The binder covers a surface of peptide methionine sulfoxide reductase MsrB made mostly of loops, with a few strand residues among them. Aromatic rings, a proline and a methionine lie there beside charged and small polar groups. The binder is an 88-residue helical minibinder that meets this surface mainly through helices 2 and 3.

Target sequence: MREIEKSKEEWQSELTGQQCFVLFEKGTERPFSHPFNDNKEKGTYVCAACGTPLFSSETKYESGSGWPSFFQPISSENVEEITDRSHGMVRTEVVCRKCGGHLGHVFNDGPKPTGLRYCMNGVAMKFDKTE

Starting binder sequence: NKNKRKYKIILKVIDKKYKNGKKKASEFAEIIEEDFEKFVNVLPDELSEETIKKRFINFLKQLQPALGGFSPKQIAQLVKKKIKKLLQ

A model of the two together, with the target as the first chain:
Amino acid sequence: MREIEKSKEEWQSELTGQQCFVLFEKGTERPFSHPFNDNKEKGTYVCAACGTPLFSSETKYESGSGWPSFFQPISSENVEEITDRSHGMVRTEVVCRKCGGHLGHVFNDGPKPTGLRYCMNGVAMKFDKTE
Amino acid sequence: NKNKRKYKIILKVIDKKYKNGKKKASEFAEIIEEDFEKFVNVLPDELSEETIKKRFINFLKQLQPALGGFSPKQIAQLVKKKIKKLLQ
Repeated sequence: MREIEKSKEEWQSELTGQQCFVLFEKGTERPFSHPFNDNKEKGTYVCAACGTPLFSSETKYESGSGWPSFFQPISSENVEEITDRSHGMVRTEVVCRKCGGHLGHVFNDGPKPTGLRYCMNGVAMKFDKTE
Repeated sequence: NKNKRKYKIILKVIDKKYKNGKKKASEFAEIIEEDFEKFVNVLPDELSEETIKKRFINFLKQLQPALGGFSPKQIAQLVKKKIKKLLQ
């Protein structure tokens, strides 16, 4: 049971079509397509739908993947990791725990200290810049 | 070519893990080639062979949903063709 639940129509009134496609239809943006891939500013990445803090810029790194990449979320309580068996492969999906929005996937090819790569769709997030 | 080492490592992965992919003629071939070139160009040169293999495999896994209708094996065969041209 999500803390925030809205109908498809309610989300569509608040979000762009591409945001809805990624967050609530489990779409994937193309690699190298979102400005967050190259964003080096200090701040916090939050869920584009509900505003839940997801990742700090301090955990962001260049992975070479073409998607914004982080080695750790701000809190493990703010995301949920779900086994994903779609498209004939096994991955671990990452969703926003508060609203259930699809964010991306986590892989075990990341750097120290965690060894993890949280590979996120930039469209699923907004950025709160630190002054 | 500054990416020659990375290309040879990626060819080994394709030949070992994706060797039986059928070719598919598509208007998406240029998109796949462009996305691959960007991937290789930003991949740090000093990474170990094992890390490069893992990153490429995961790149295919993430690219396949974005380009629906293509399997990872089909994408890999297009990439192999592009690498061979680049190494000529």

Every structure and outcome here is computed, and none is measured. Each mutant is built from the incumbent, the best design so far, and compared with it.

## Mutant 1: Q62D

Binder Gln62, in helix 3, rests against target Trp67, Phe107 and Cys119. What happens with Q62D?

Computed binding goes down, and the mutant cannot be placed reliably. Aspartate is shorter and charged, so it probably pays for shedding water among these largely nonpolar neighbours. Gln62 stays.

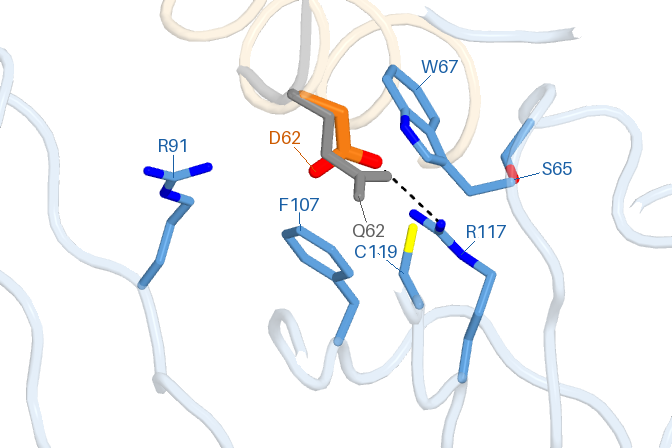
Q62D, with the old side chain gray, the new one orange, and target residues including Trp67, Phe107 and Cys119 blue. Dashes in these pictures mark polar contacts in a single prediction; the discussion ignores those that don't recur across predictions.

## Mutant 2: L43A/P65A

The binder's loop residue Leu43 grazes target Ser63 and Gly64, while its Pro65, in helix 3, meets target His87 and Met89. How does L43A/P65A fare?

The calculation disfavors it and gives no dependable pose. Lost proline packing is a plausible cause, but the edits are not separated, and both are dropped.

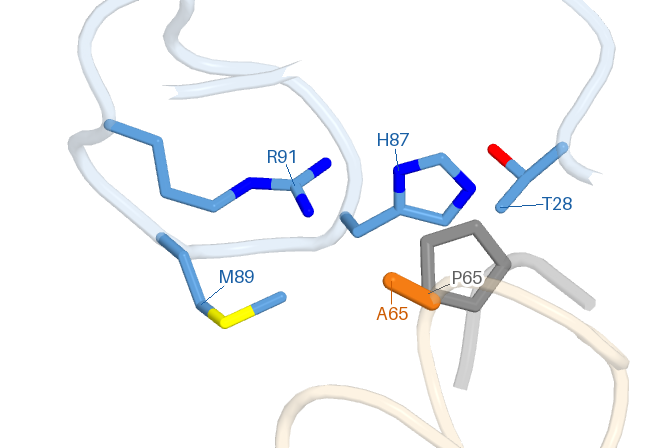
P65A beside target Thr28, His87, Met89 and Arg91.

## Mutant 3: R55K

Binder Arg55, in helix 3, hydrogen-bonds to the backbone of target Ser63 and Asp109, close to the target's like-charged Arg117. What does R55K do?

It brings a predicted loss, with no clear binding arrangement. Lysine keeps the charge, which suggests that arginine's reach and branched hydrogen-bonding group matter. Arg55 remains.

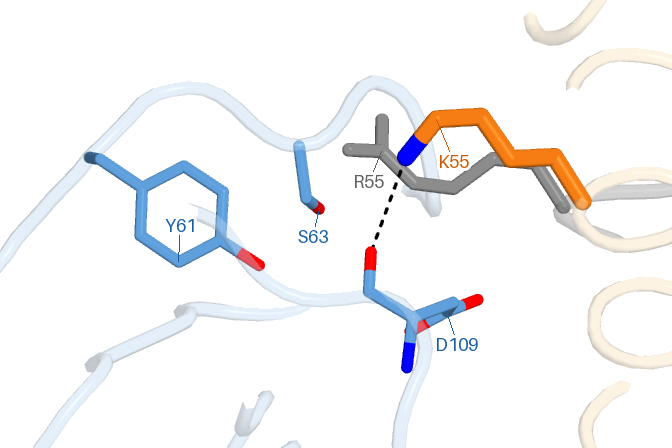
R55K with target Tyr61, Ser63 and Asp109.

## Mutant 4: K54A

Also in helix 3, binder Lys54 lies against target Asp109. Does trimming it with K54A matter?

Computed binding is about the same. Alanine only brushes the aspartate, so the original contact seems to contribute little despite the opposite charges. The incumbent stands.

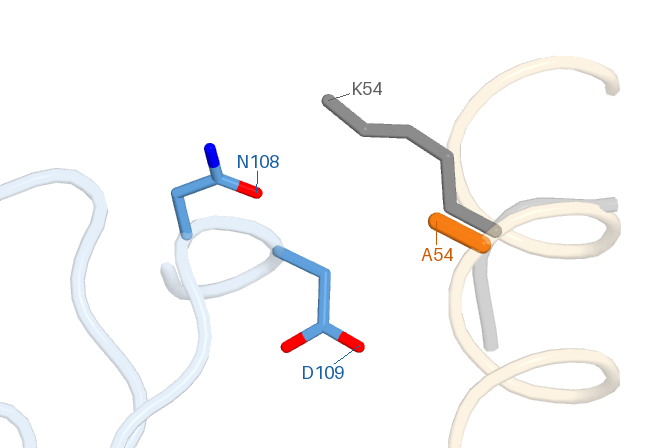
K54A near target Asn108 and Asp109.

## Mutant 5: P72L

Binder Pro72, in helix 4, makes no lasting contact with the target. What follows from P72L?

The mutant is favored by the calculation and becomes the incumbent. Leu72 reaches target Met89, and binder Gln62 gains contact with target His105. Leucine probably extends the nonpolar surface around the methionine, though removing proline may also steady the helix.

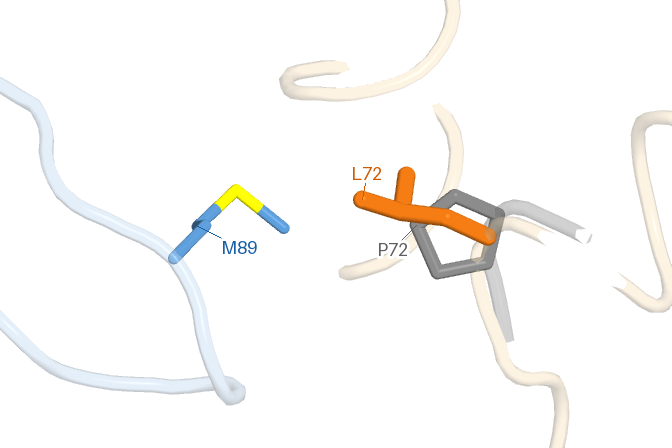
P72L beside target Met89.

## Mutant 6: V42L

In helix 2, binder Val42 touches target Phe32 and Gly64. What does one more carbon, through V42L, change?

The predicted gain is large, and the edit is carried forward. Leu42 touches the same two residues, while binder Phe39 loses its packing against target Phe32, and binder Phe59 against target Pro31. Leucine may fill the space better, but the contacts alone do not explain so large an effect.

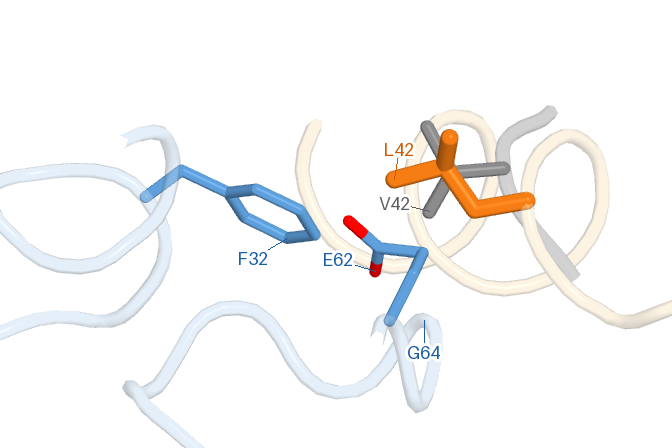
V42L with target Phe32, Glu62 and Gly64.

## Mutant 7: L63A

Binder Leu63, in helix 3, sits against target Pro31. How does the design respond to L63A?

Computed binding falls sharply, and no trustworthy pose emerges. Alanine is probably too short to cover the proline ring, leaving a gap in the nonpolar packing. Leu63 is kept.

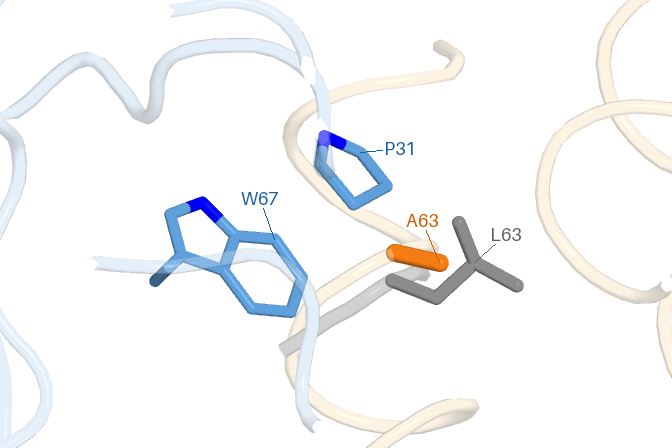
L63A near target Pro31 and Trp67.

## Mutant 8: R55W/F59H

Binder Arg55 now has a salt bridge to target Asp109 alongside its backbone hydrogen bonds. One helical turn away, binder Phe59 leans on target Trp67. What comes of R55W/F59H?

The pair is strongly disfavored by the calculation and is discarded, its placement uncertain. Tryptophan cannot reproduce arginine's polar network, and histidine is more polar than phenylalanine. Either could be responsible.

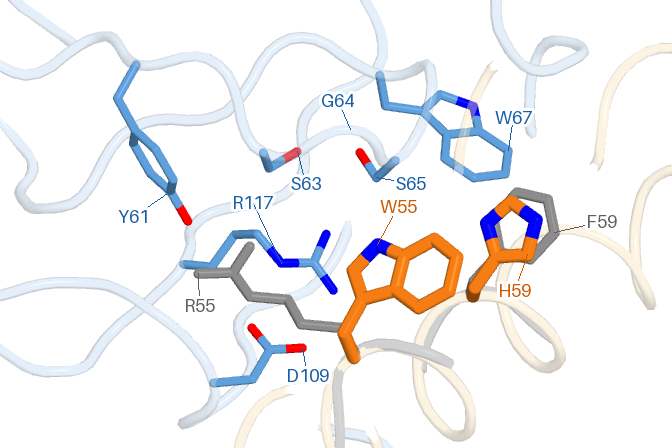
R55W/F59H laid onto the incumbent's pose, with target residues including Ser63, Trp67 and Asp109.

## Mutant 9: I31E/F59W

Binder Ile31, in helix 2, just reaches target Arg30, and binder Phe59 still meets target Trp67. Where does I31E/F59W lead?

Computed binding goes up, and both edits join the incumbent. Glu31 forms a salt bridge with target Arg30, while Trp59 lies against target Ser65 and hydrogen-bonds to its backbone. Charge pairing and the indole's hydrogen-bond donor are both plausible contributors, but neither is isolated.

Other contacts shift too. Binder Leu42 trades target Phe32 for Glu62, binder Asp35 leaves target Pro31, and binder Arg55 loses its hydrogen bond to target Ser63.

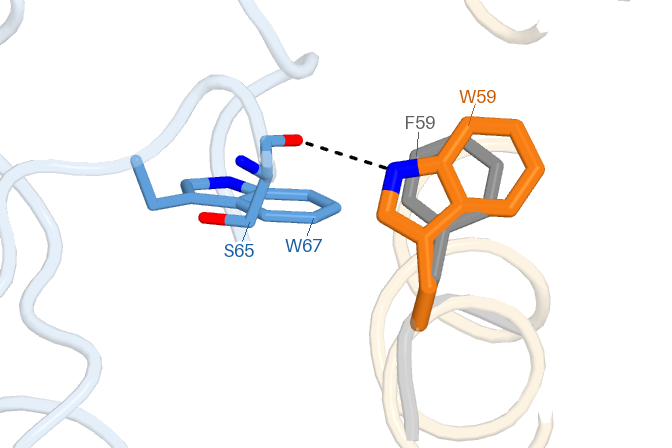
F59W with target Ser65 and Trp67.

## Mutant 10: L42S

Binder Leu42 now rests on target Glu62 and Gly64. What is the effect of L42S?

The result is a large predicted loss with no settled pose, so leucine stays. The order of leucine, then valine, then serine suggests that this position rewards nonpolar bulk that reaches the target loop.

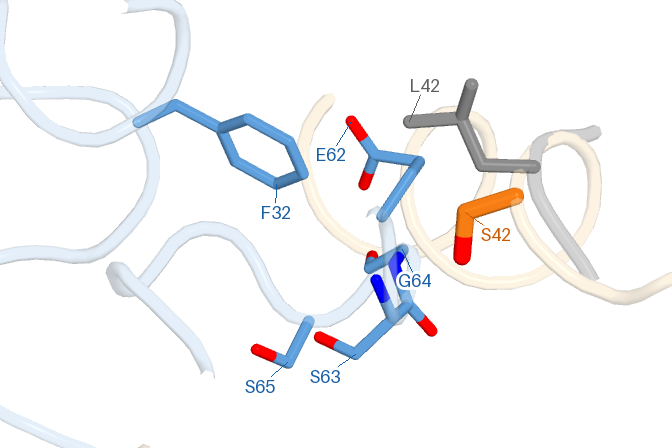
L42S laid onto the incumbent's pose, with target residues including Phe32, Glu62 and Gly64.

## Mutant 11: F28Y

Binder Phe28, in helix 2, makes glancing contact with target Arg30. Does adding a hydroxyl through F28Y make a difference?

The calculation is essentially indifferent, and Phe28 remains. Tyrosine's contact is just as marginal, which probably explains the result. Binder Arg55 is no longer close to target Arg117, with no evident net benefit.

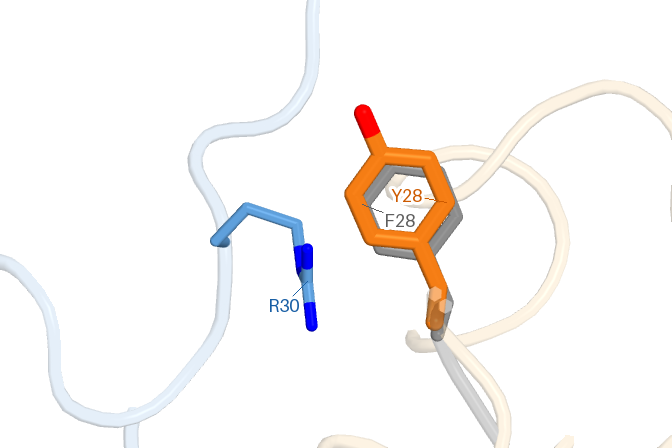
F28Y near target Arg30.

## Mutant 12: E31Q/L63F

Binder Glu31 pairs with target Arg30, and binder Leu63 covers target Pro31. How does E31Q/L63F compare?

Computed binding drops steeply, and neither edit is kept. Gln31 makes a hydrogen bond in place of the salt bridge, and Phe63 touches target Trp67 as well as Pro31. The lost charge pair, an awkward fit for the ring, or both may outweigh the added contact.

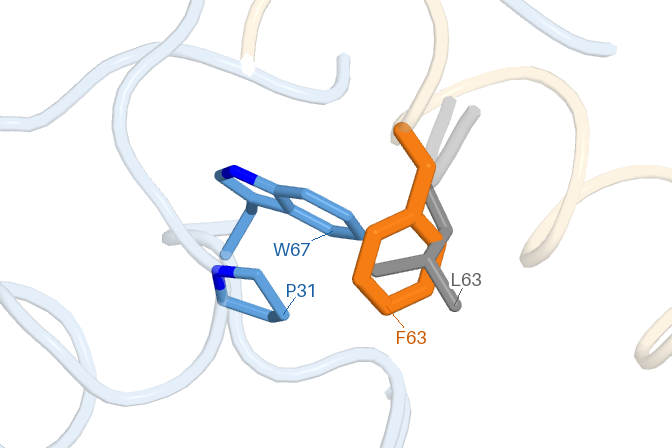
L63F beside target Pro31 and Trp67.

## Mutant 13: F39H/A66L

Binder Phe39, in helix 2, now only skims target Phe32, Gly64 and Ser65. Binder Ala66, in helix 3, sits against target Thr28 and Arg30. What happens with F39H/A66L?

The calculation strongly disfavors the mutant and cannot dock it convincingly. Leucine may crowd the target loop, or histidine may disturb the binder's own packing. The incumbent is unchanged.

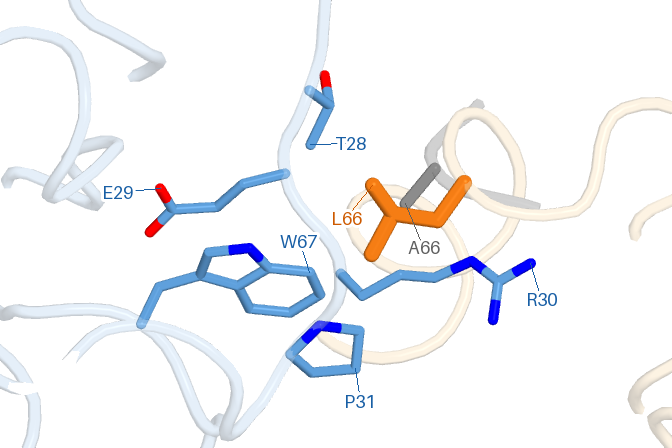
A66L laid onto the incumbent's pose, with target residues including Thr28, Arg30 and Pro31.

## Mutant 14: D35E

In helix 2, binder Asp35 lies against target Phe32. What does D35E do by lengthening the side chain while keeping its charge?

It causes a large predicted loss and leaves the pose unresolved. The extra methylene may push the carboxylate into an unsuitable spot near the aromatic ring. Asp35 stays.

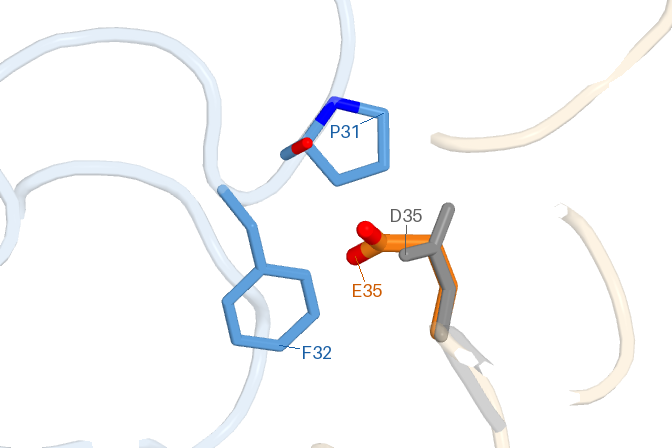
D35E laid onto the incumbent's pose, with target Pro31 and Phe32.

## Mutant 15: A66E/L72E

Binder Ala66 contacts target Thr28 and Arg30, and binder Leu72 contacts target Met89. How are the glutamates of A66E/L72E received?

Computed binding goes far down, and both are dropped. Glu66 only grazes target Phe21 and Thr28, and Glu72 scarcely meets target Met89. Binder Gln64 and Leu67 lose contact with target Met89 and Arg30, respectively, although binder Phe39 and Arg55 gain contacts. Charged groups probably suit one or both of these packing sites poorly.

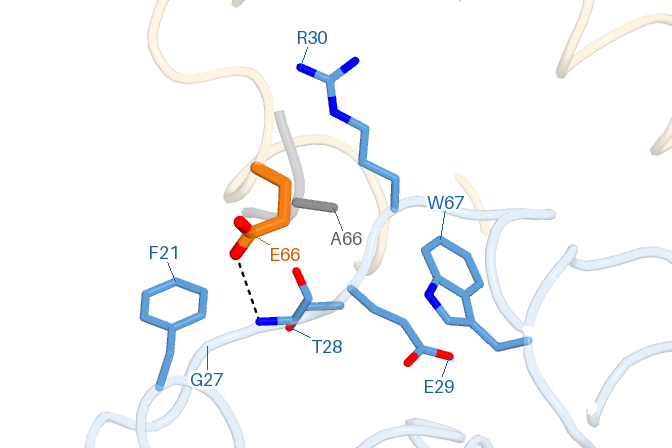
A66E with target residues including Phe21, Thr28 and Arg30.

## Mutant 16: D35Q

Binder Asp35 still rests on target Phe32. What about D35Q, which is longer but neutral?

The mutant is disfavored by the calculation, though less than D35E, and is set aside. Gln35 touches target Pro31 and Phe32, while binder Ala66 loses target Arg30. Both longer side chains do worse, suggesting that a short one fits here.

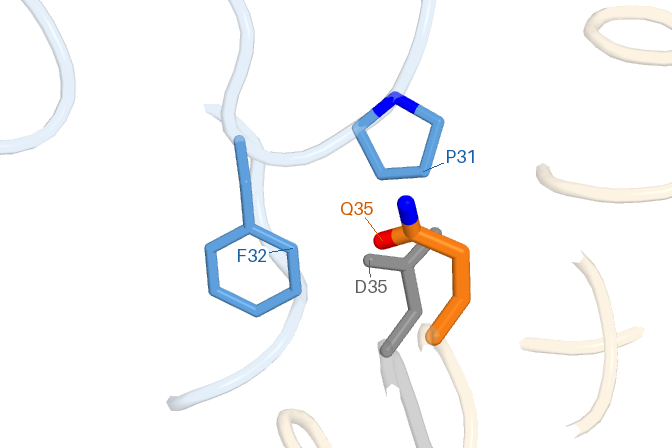
D35Q beside target Pro31 and Phe32.

## Mutant 17: K61H

Binder Lys61, in helix 3, lies along target Met89 and Arg91, and its backbone hydrogen-bonds to that arginine. What does K61H bring?

A predicted loss follows, so Lys61 remains. Histidine keeps the methionine contact and the backbone bond but no longer packs against the arginine, and binder Gln62 loses a hydrogen bond to target His105. Lysine's flexible chain probably follows this surface better than a ring does.

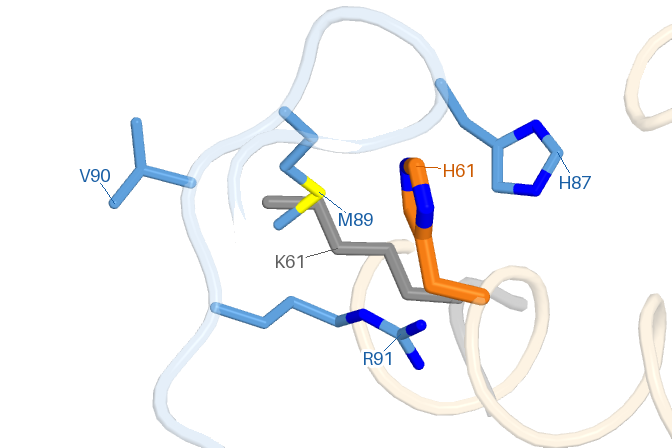
K61H with target His87, Met89, Val90 and Arg91.

## Mutant 18: N58F

Binder Asn58, in helix 3, touches target Phe107 and hydrogen-bonds to target Asp109. How does N58F fare?

Computed binding falls a long way, with no reliable pose, and the edit is rejected. Phenylalanine cannot supply that hydrogen bond and may be too bulky for the site.

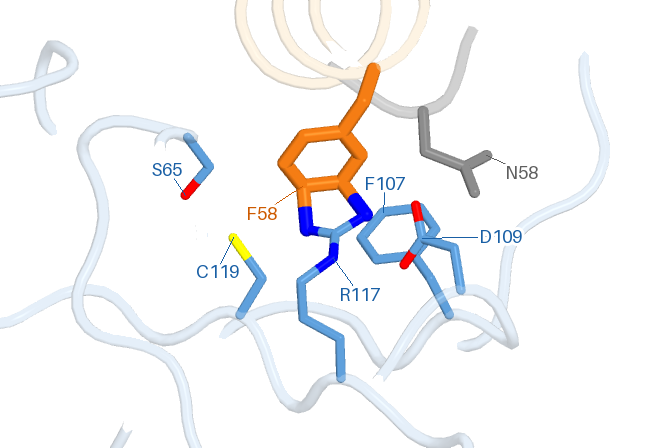
N58F with target residues including Phe107, Asp109 and Arg117.

## Mutant 19: N58W

Binder Asn58 retains its contacts with target Phe107 and Asp109. What happens with N58W, whose ring carries a hydrogen-bond donor?

This too is a large predicted loss without a clear pose, and Asn58 stays. Together, the two aromatic mutants suggest a need for a small polar group in a precise position.

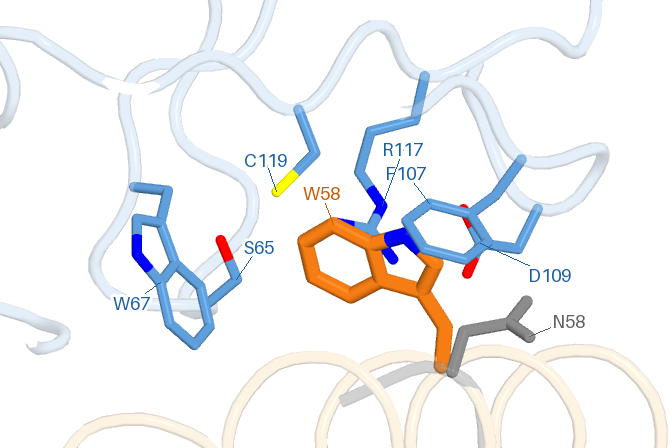
N58W laid onto the incumbent's pose, with target residues including Trp67, Phe107 and Asp109.

## What the target wants

The best design overall carries I31E/V42L/F59W/P72L, and its computed binding is far above that of the start.

Final binder sequence: NKNKRKYKIILKVIDKKYKNGKKKASEFAEEIEEDFEKFVNLLPDELSEETIKKRFINWLKQLQPALGGFSLKQIAQLVKKKIKKLLQ

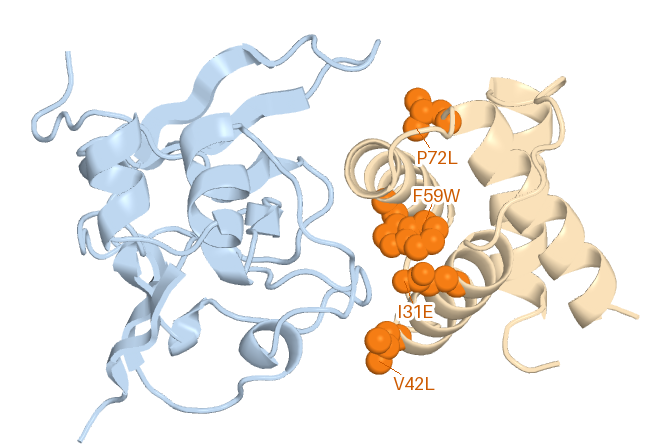
The final complex, with the target pale blue, the binder pale orange and side chains that differ from the start as orange spheres.

Along binder helix 3, the predictions favor specific polar side chains: Arg55 and a compact Asn58 at target Asp109, and neutral Gln62 beside target Trp67, hydrogen-bonded to target Arg91 and His105. They also favor a flexible Lys61 along target Met89 and Arg91. For nonpolar packing, they prefer leucine at binder position 63 against target Pro31, at 42 against target Glu62 and Gly64, and at 72 against target Met89.

A short Asp35 on the binder is preferred next to target Phe32. Binder Glu31 and Trp59 are favored as a pair, facing target Arg30 and Ser65, and the case for keeping binder Pro65 and a small Ala66 likewise rests on combined edits. Binder positions 28 and 54 tolerate the edits tried.

The predictions argue against shrinking the binder's leucines at 42 and 63, lengthening residue 35, placing aromatic rings at 58, or putting an acid at 62 or at 66 and 72 together. Keeping a charge or adding a contact is not enough: the predictions favor side chains whose length and shape also suit the site.